The target is a bacterial HEPN domain-containing protein.

Target sequence: MRAATEEWLVSARDDLETITEIVGNPRLTHVVAFHAQQCIEKGCKAILEEREEDIPHIHNLVTLHERAGVSLEADEILDVLDRLNQLYIGARYPGERGLFPEGQPSQEEARQFHRVATQFYERIHQRLKDE

Starting minibinder sequence: SLSEEEKKIVRKLIEITKEAIDKYNAISNIHNEQLKILSKMEKTPEVKAIKEEVLNKSEAVEEIIDKLFDILDELVEMLQ

Here is the predicted structure of the unmutated complex.
């Protein structure tokens, strides 16, 4: 495993550990979503880094997971990635209220984001260890 | 510092830049919907080629969005 690849994975793991500390707080569900998005993005970029491919400067998880060739077996995964995409771009707008057109994520959604990010990280980490 | 007239111009630029981001994000969402449909199709060479083209277009649009957010951040900073 290349040193740059390992840096991406460590950063992704840090996002996941942050989620673990905050997922029980109903006031922080949007922060859970942010870190889940970052975890998956960095994991996908770790795969691209190990393959020595150009890493696009994007945050779109649907595009990135396709480029990385990593997928999960659940049918609803693309909908979760889309939801994380929208929450991420909404947070980028400076000073905006209503960054969540469909409202702040529920605790149930935050727990789902945590599970999905964990599953992506574990799948990616295992793939890069086997190579 | 900026005059009040200059601040009015910057606020207009901020509004227009936000609108540009919204429109490019709408295109990005369409690309994601195309990818979802393509992912359910049989993996023929033709489907793979279309998917690759959509991925390329999606990446280009996403890079434009990122640069527009950089511009937006600079404009907001000018008001402070």
């Amino acid at each position: 495993m290349r040193a740059a690849t390992e840096e991406w994975l460590v950063s992704a793991r840090d996002d996941l550990e942050t989620i673990t500390e905050i997922v029980g707080n109903p006031r922080l569900t949007h922060v859970v979503a942010f870190h889940a998005q970052q975890c998956i993005e960095k994991g996908c970029k770790a795969i691209l880094e190990e393959r020595e491919e150009d890493i696009p400067h994007i945050h779109n998880l649907v595009t990135l997971h396709e480029r990385a060739g990593v997928s999960l077996e659940a049918d609803e995964i693309l909908d979760v990635l889309d939801r994380l995409n929208q929450l991420y771009i909404g947070a980028r707008y400076p000073g905006e209220r209503g960054l969540f057109p469909e409202g702040q994520p529920s605790q149930e959604e935050a727990r789902q984001f945590h599970r999905v990010a964990t599953q992506f990280y574990e799948r990616i980490h295992q793939r890069l260890k086997d190579e | 510092s900026l005059s009040e007239e200059e601040k009015k111009i910057v606020r207009k630029l901020i509004e227009i830049t936000k609108e540009a981001i919204d429109k490019y994000n709408a295109i990005s969402n369409i690309h994601n919907e195309q990818l979802k449909i393509l992912s359910k199709m049989e993996k023929t060479p033709e489907v793979k080629a279309i998917k690759e083209e959509v991925l390329n277009k999606s990446e280009a649009v996403e890079e434009i969005i990122d640069k527009l957010f950089d511009i937006l951040d600079e404009l907001v900073e000018m008001l402070q």

Nothing was measured in a lab, so every structure and every effect described here is a computational prediction.

Variant 1 was K18->R/N29->T/E59->K in the binder. K18 had touched target Y93 and paired with E96, N29 had no steady partner, and E59 had lain against target P56 and T63 while pairing with R67. The variant underperformed the starting design in silico. R18 lost the salt bridge, T29 grazed target Q86, and K59 put a positive charge near R67, probably adding repulsion.

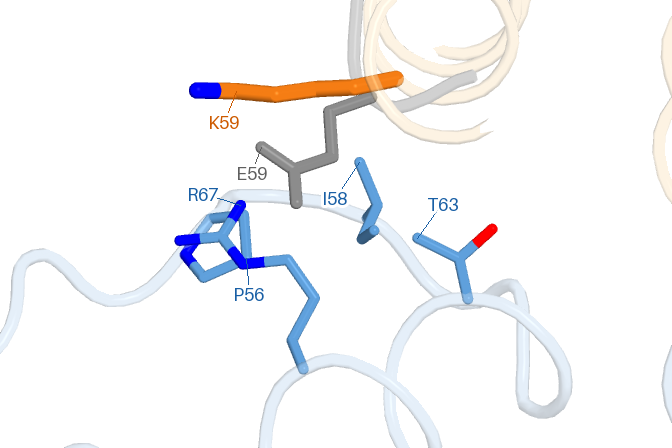
Binder E59->K beside target P56, I58, T63 and R67, with the old side chain gray, the new one orange and target residues blue. These views use one predicted model apiece and draw its polar contacts as dashes; the description keeps to bonds found in a majority of the models.

Variant 2, E59->D/L72->K, shortened the acid facing target R67 and replaced a leucine resting on target P94. It came out far behind in the prediction. D59 kept the salt bridge but no longer reached P56 or T63, and K72 left P94. Lost packing at either site could explain the drop.

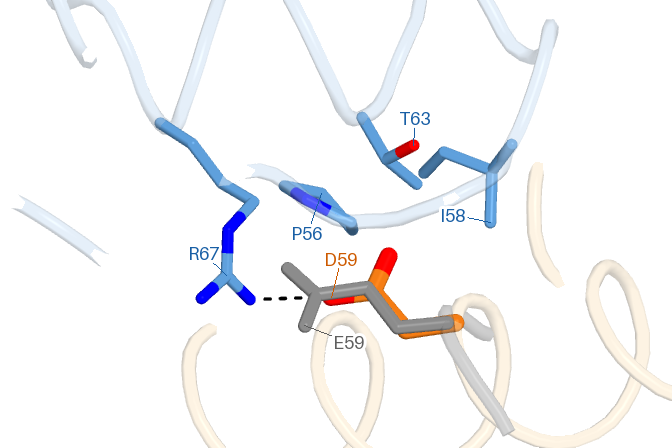
Binder E59->D with target P56, I58, T63 and R67.

Variant 3, I21->D/D22->F, changed neighbors of target Y93: I21 had packed against it and D22 had hydrogen-bonded to it. The pair was predicted to destabilize the complex strongly. D21 made its own hydrogen bond to Y93, while F22 found no lasting contact. The ring may prefer the original arrangement of nonpolar and acidic neighbors.

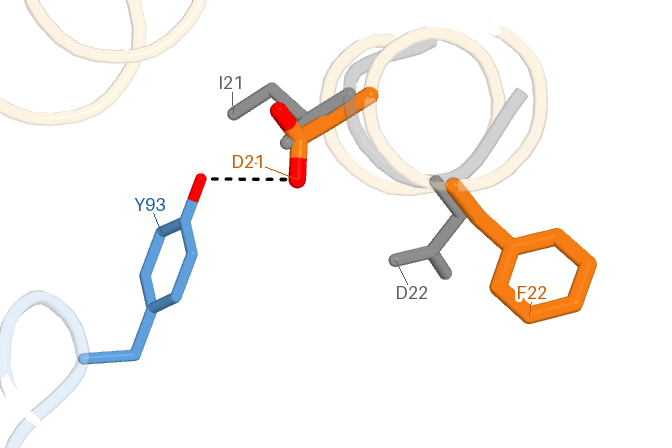
Binder I21->D/D22->F with target Y93.

In variant 4, L55->F/E62->D, the old leucine had lain across target T63, E66 and R67, and the glutamate had touched target I58 and hydrogen-bonded to N60. The prediction was about level, and the starting design stayed. D62 kept those contacts and F55 kept T63 and R67, while gains and losses elsewhere may have canceled.

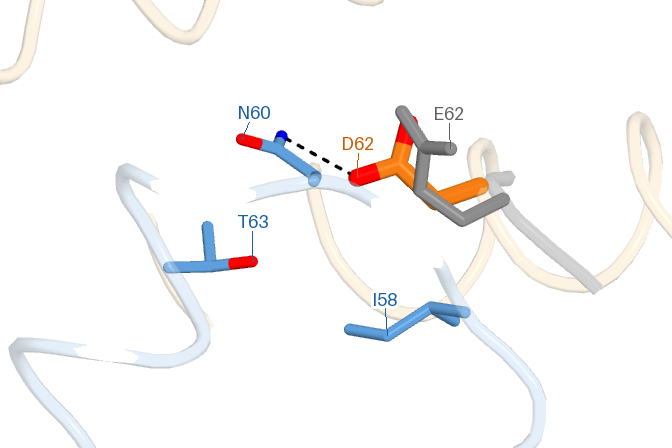
Binder E62->D with target I58, N60 and T63.

Variant 5, D22->S/S58->D, replaced the binder's hydrogen-bond partners for target Y93 and T63, respectively. It underperformed in silico. D58 bonded to both T63 and N60 of the target, but S22 lost Y93, as did binder F69. A looser hold on that tyrosine may have outweighed the added bond.

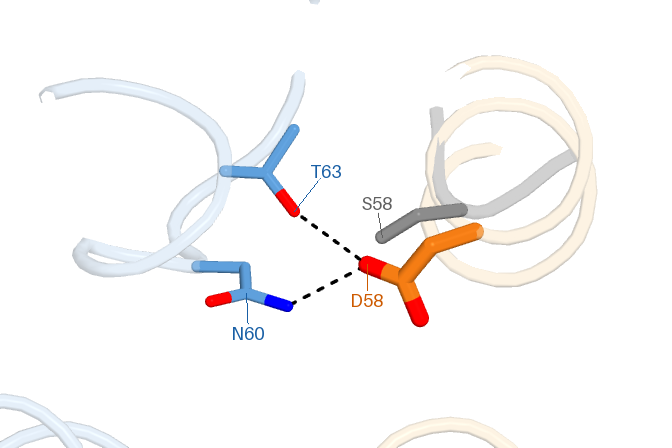
Binder S58->D with target N60 and T63.

Variant 6 was K36->R/E62->S. K36 had touched target L78 and paired with D79 and D82, and E62 had met target I58 and N60. This design came out ahead in the prediction and became the running best, carrying both swaps forward. R36 added a salt bridge to target D75, as did binder K40, while S62 kept I58 and the bond to N60. Arginine's broad charged group plausibly spanned the acidic patch better, although neither swap was isolated.

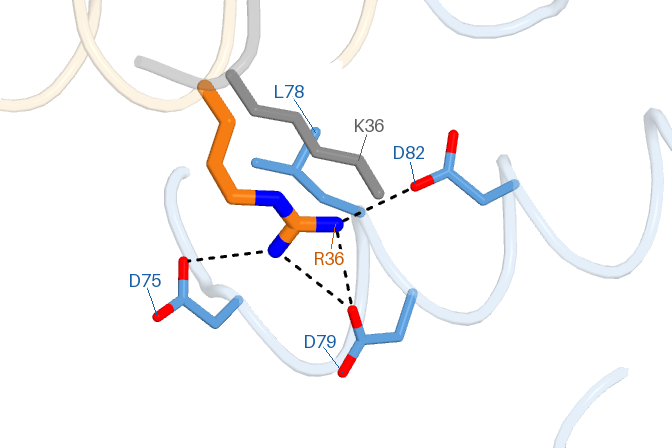
Binder K36->R with target D75, L78, D79 and D82.

Variant 7 combined K18->M/K51->I/D73->Y. In the running best, K18 had touched target Y93, K51 had paired with target E66, and D73 with target R92. The combination was predicted to stabilize the complex, and all its swaps entered the new running best. M18 stayed on Y93, I51 lost steady contact, and Y73 hydrogen-bonded to the R92 backbone. Binder L35, L55 and V76 gained packing, which may have more than repaid the lost salt bridges.

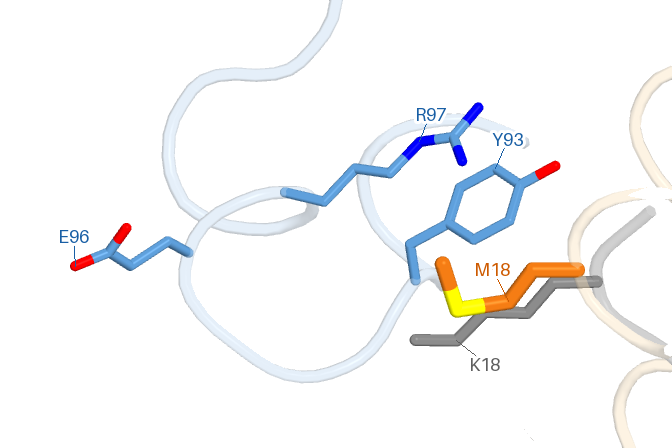
Binder K18->M with target Y93, E96 and R97.

Variant 8, S58->A/D66->E, removed a hydroxyl bonded to target N60 and T63 and lengthened an acid paired with target R92. It tied roughly with the running best in silico and was not kept. E66 preserved the salt bridge, whereas A58 only brushed T63. Either both swaps mattered little or their effects offset each other.

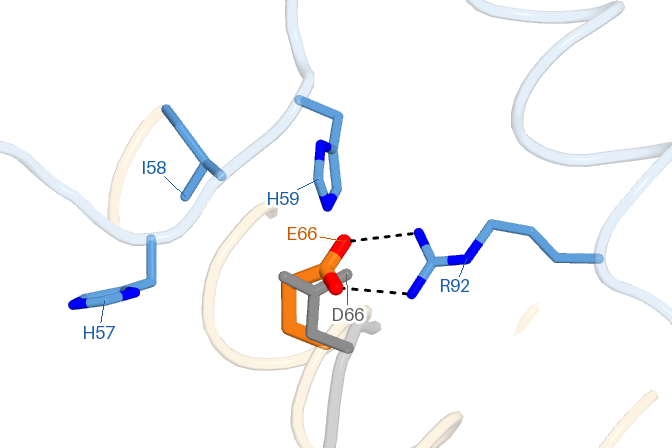
Binder D66->E with target H57, I58, H59 and R92.

Variant 9 was R36->L/L55->K. R36 had engaged target D75, L78, D79 and D82, and L55 had covered target T63, E66 and R67. The prediction put it far behind. L36 retained only L78, and K55 only E66. Leaving the acidic patch without its arginine was probably costly, and the thinner packing at position 55 may have added to that.

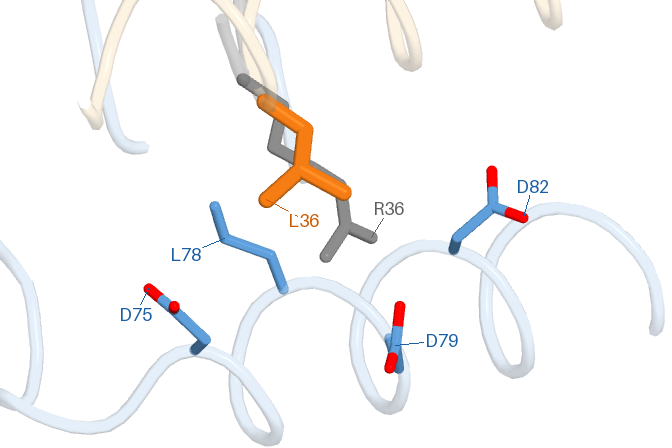
Binder R36->L with target D75, L78, D79 and D82.

Variant 10, R36->K/L55->F, changed the same residues, facing the target's aspartates and its T63, E66 and R67 surface. It underperformed the running best in silico. F55 kept the leucine's partners, but K36 lost D75 and D79, and binder E33 sat near the like-charged target D82. Since F55 had appeared in a neutral variant, the lysine was the likelier cause.

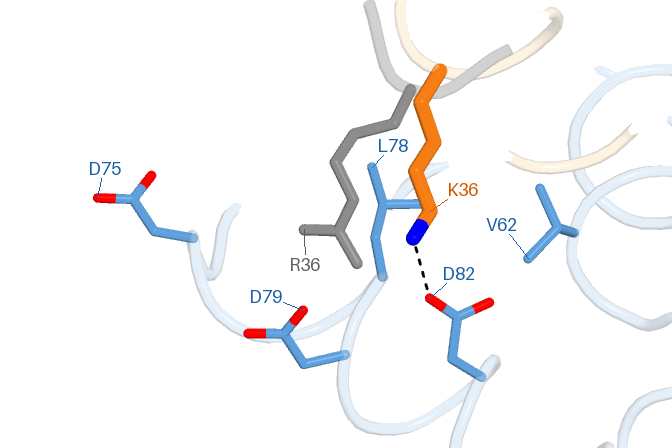
Binder R36->K with target V62, D75, L78, D79 and D82.

Variant 11 was N29->V/E52->Q/E59->A. N29 had by now been hydrogen-bonding to target Q86, both glutamates had paired with target R67, and E59 had also touched P56. The swaps were predicted to destabilize the complex greatly. V29 and A59 made only glancing contacts, and Q52 none that lasted. Stripping R67 of its acidic partners was a likely cause.

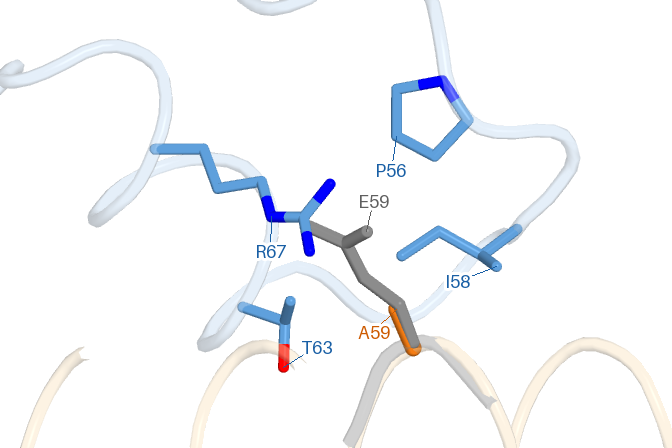
Binder E59->A with target P56, I58, T63 and R67.

Variant 12, N32->M/E59->W, replaced an asparagine that had bonded to target N60 and touched V62, along with the glutamate at target P56 and R67. It fell far behind in the prediction. M32 packed against target V62, L78 and D82, and W59 spread over P56, I58, T63, L64 and R67. The wider packing apparently could not replace the lost hydrogen bonds and salt bridges.

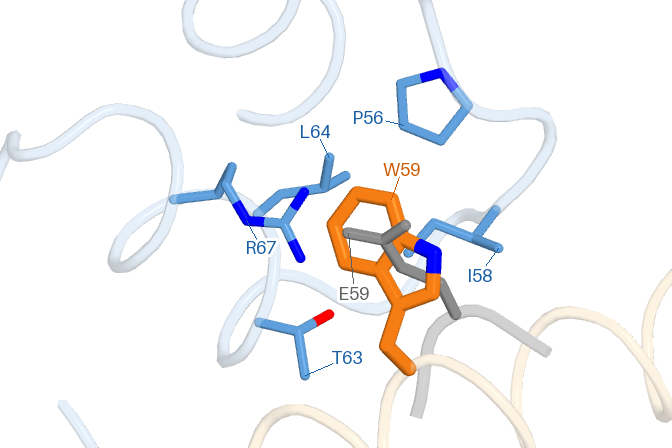
Binder E59->W with target P56, I58, T63, L64 and R67.

In variant 13, A20->M/D66->E, the alanine had made no steady target contact and the aspartate had paired with target R92. The variant outperformed in silico, and both swaps passed into the new running best. M20 stayed off the target, E66 kept the salt bridge, and binder M18 reached target P94, while some contacts elsewhere disappeared. These changes did not clearly explain the gain.

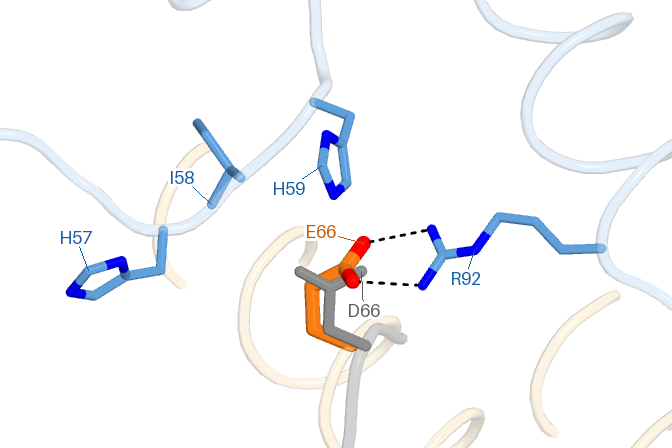
Binder D66->E with target H57, I58, H59 and R92.

Variant 14, F69->Y/V76->F, enlarged residues that had packed against the target, F69 on I89, R92 and Y93, and V76 on P94. A large destabilization of the complex was predicted. Y69 hydrogen-bonded to the I89 backbone, but F76 left P94, and binder M18 and I21 lost packing on P94 and Y93, respectively. The extra bulk may have disturbed the fit around this target loop.

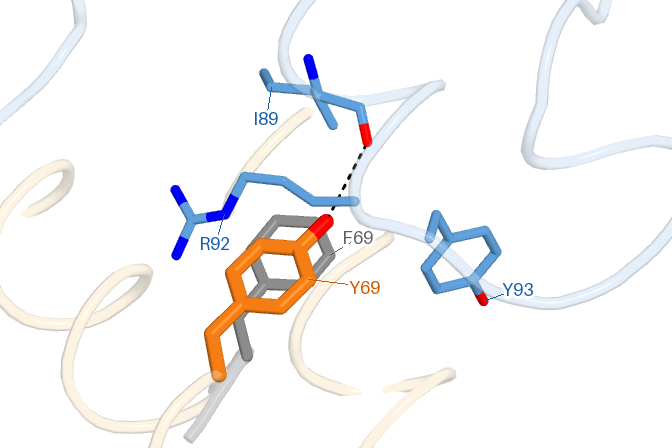
Binder F69->Y with target I89, R92 and Y93.

Variant 15 was D22->I/E66->M. D22 had bonded to target Y93 and paired with R97, and E66 had paired with target R92. It came out behind in the prediction. I22 only skimmed Y93, and M66 lay against target H59 and R92. Neither could balance an arginine's charge, which probably explained the decline.

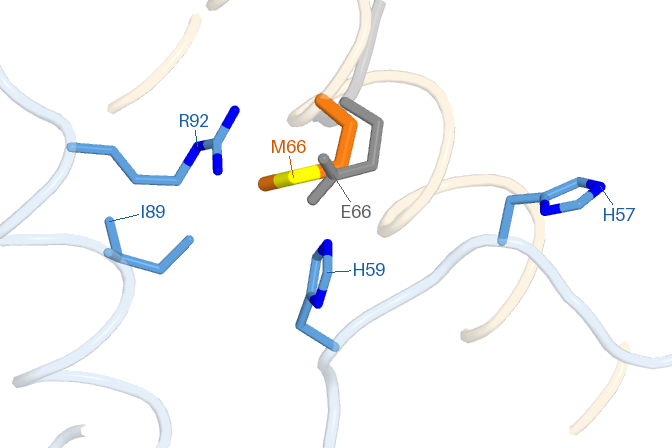
Binder E66->M with target H57, H59, I89 and R92.

Variant 16 combined E59->R/L72->R/Y73->G. On the target, E59 had met P56 and R67, L72 had touched P94, and Y73 had bonded to the R92 backbone. It underperformed in silico. R59 traded R67 for a salt bridge with target D54, R72 stayed on P94, and G73 lost contact. The new ion pair may have softened the losses, though glycine also tends to weaken a helix.

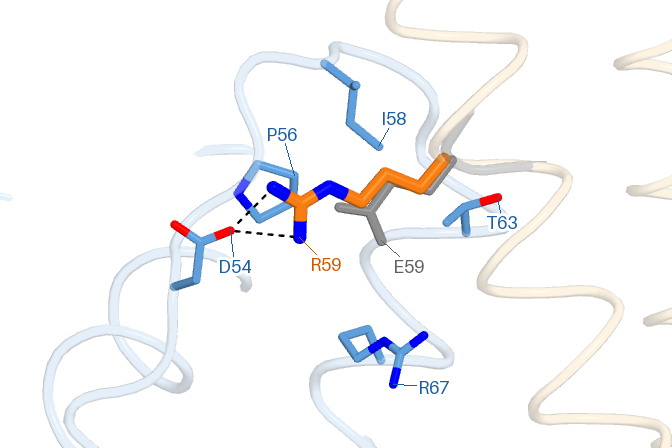
Binder E59->R with target D54, P56, I58, T63 and R67.

Variant 17, L35->P/E59->K, changed a leucine that had grazed target V62 and the glutamate paired with target R67. The prediction left it far behind the running best. P35 touched target E66, K59 kept only P56, and binder R36 lost target D75. Proline probably distorted the binder's first helix, compounding the missing charge pair.

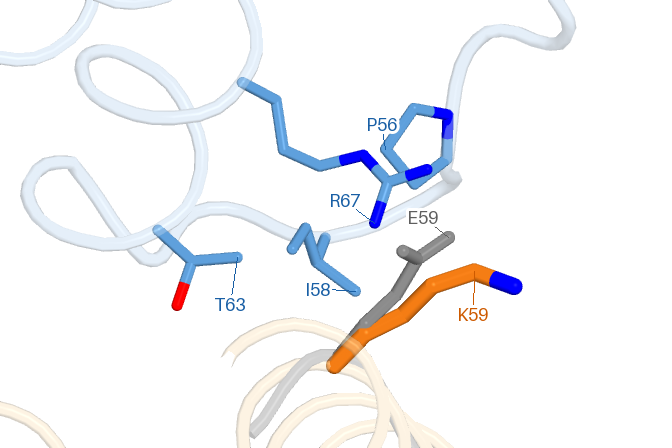
Binder E59->K with target P56, I58, T63 and R67.

In variant 18, S28->H/V76->L, the serine had hydrogen-bonded to target N60 and the valine had rested on target P94. It underperformed by a wide margin in silico. Both new residues kept those contacts, so local chemistry offered no clear explanation. Binder N29 lost target Q86 and R36 lost target D75, suggesting that the larger side chains shifted the binder.

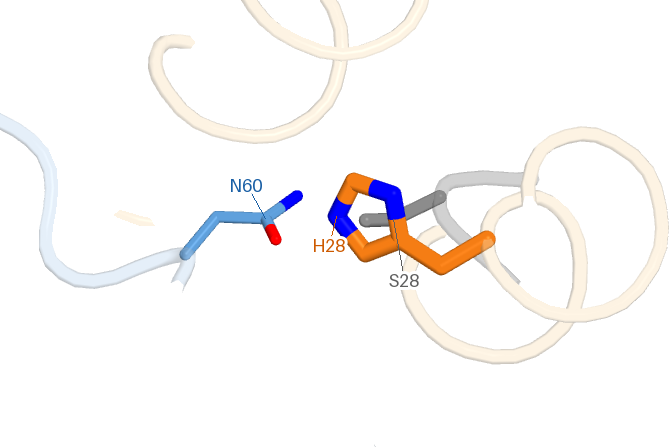
Binder S28->H with target N60.

Variant 19 was R36->K/S62->Q. R36 had held the backbone and side chain of target D75 along with L78, D79 and D82, and S62 had touched target I58 and bonded to N60. The pair was predicted to destabilize the complex. K36 kept all but D75, which binder K40 also lost, and Q62 packed without the hydrogen bond. This again suggested an advantage for arginine, without isolating it.

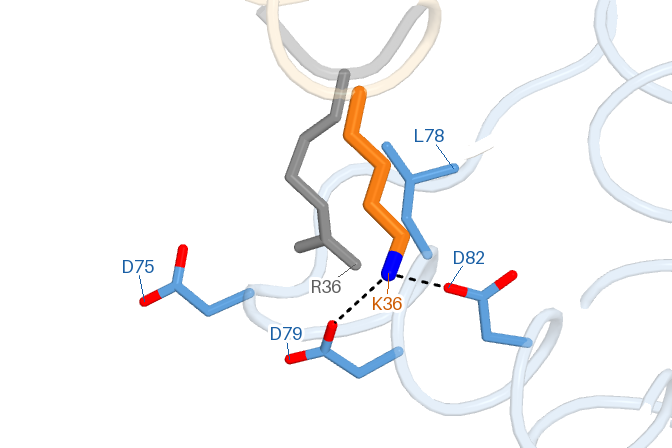
Binder R36->K with target D75, L78, D79 and D82.

The best design overall was variant 13, carrying K18->M/A20->M/K36->R/K51->I/E62->S/D66->E/D73->Y. It far outperformed the start in silico, with a confidently predicted interface.

Final sequence: SLSEEEKKIVRKLIEITMEMIDKYNAISNIHNEQLRILSKMEKTPEVKAIIEEVLNKSEAVSEIIEKLFDILYELVEMLQ

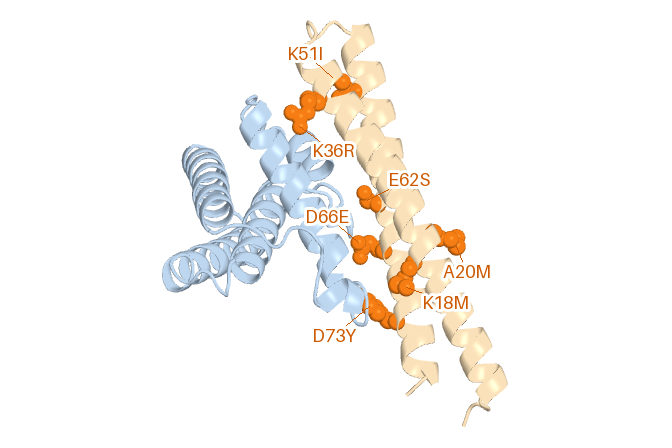
The final complex, with the target pale blue, the binder pale orange and side chains that differ from the start as orange spheres.

Because swaps always came in groups, the preferences at single positions remain inferences. The predictions favored matching the target's charges: arginine at binder position 36, backed by K40, for target D75, D79 and D82; glutamates at 52 and 59 for target R67; an acid at 66 for target R92; and aspartate at 22 for target Y93 and R97.

They also favored nonpolar packing from binder M18, I21, F69, L72 and V76 around target I89, Y93 and P94, with Y73 bonding to the R92 backbone and L55 covering target T63 and E66. Serines at binder 28, 58 and 62 suited target N60, and asparagines at 25 and 29 suited Q86. The predictions argued against replacing binder E59, trading salt bridges for hydrophobic bulk, enlarging S28 or V76, and placing proline within a helix.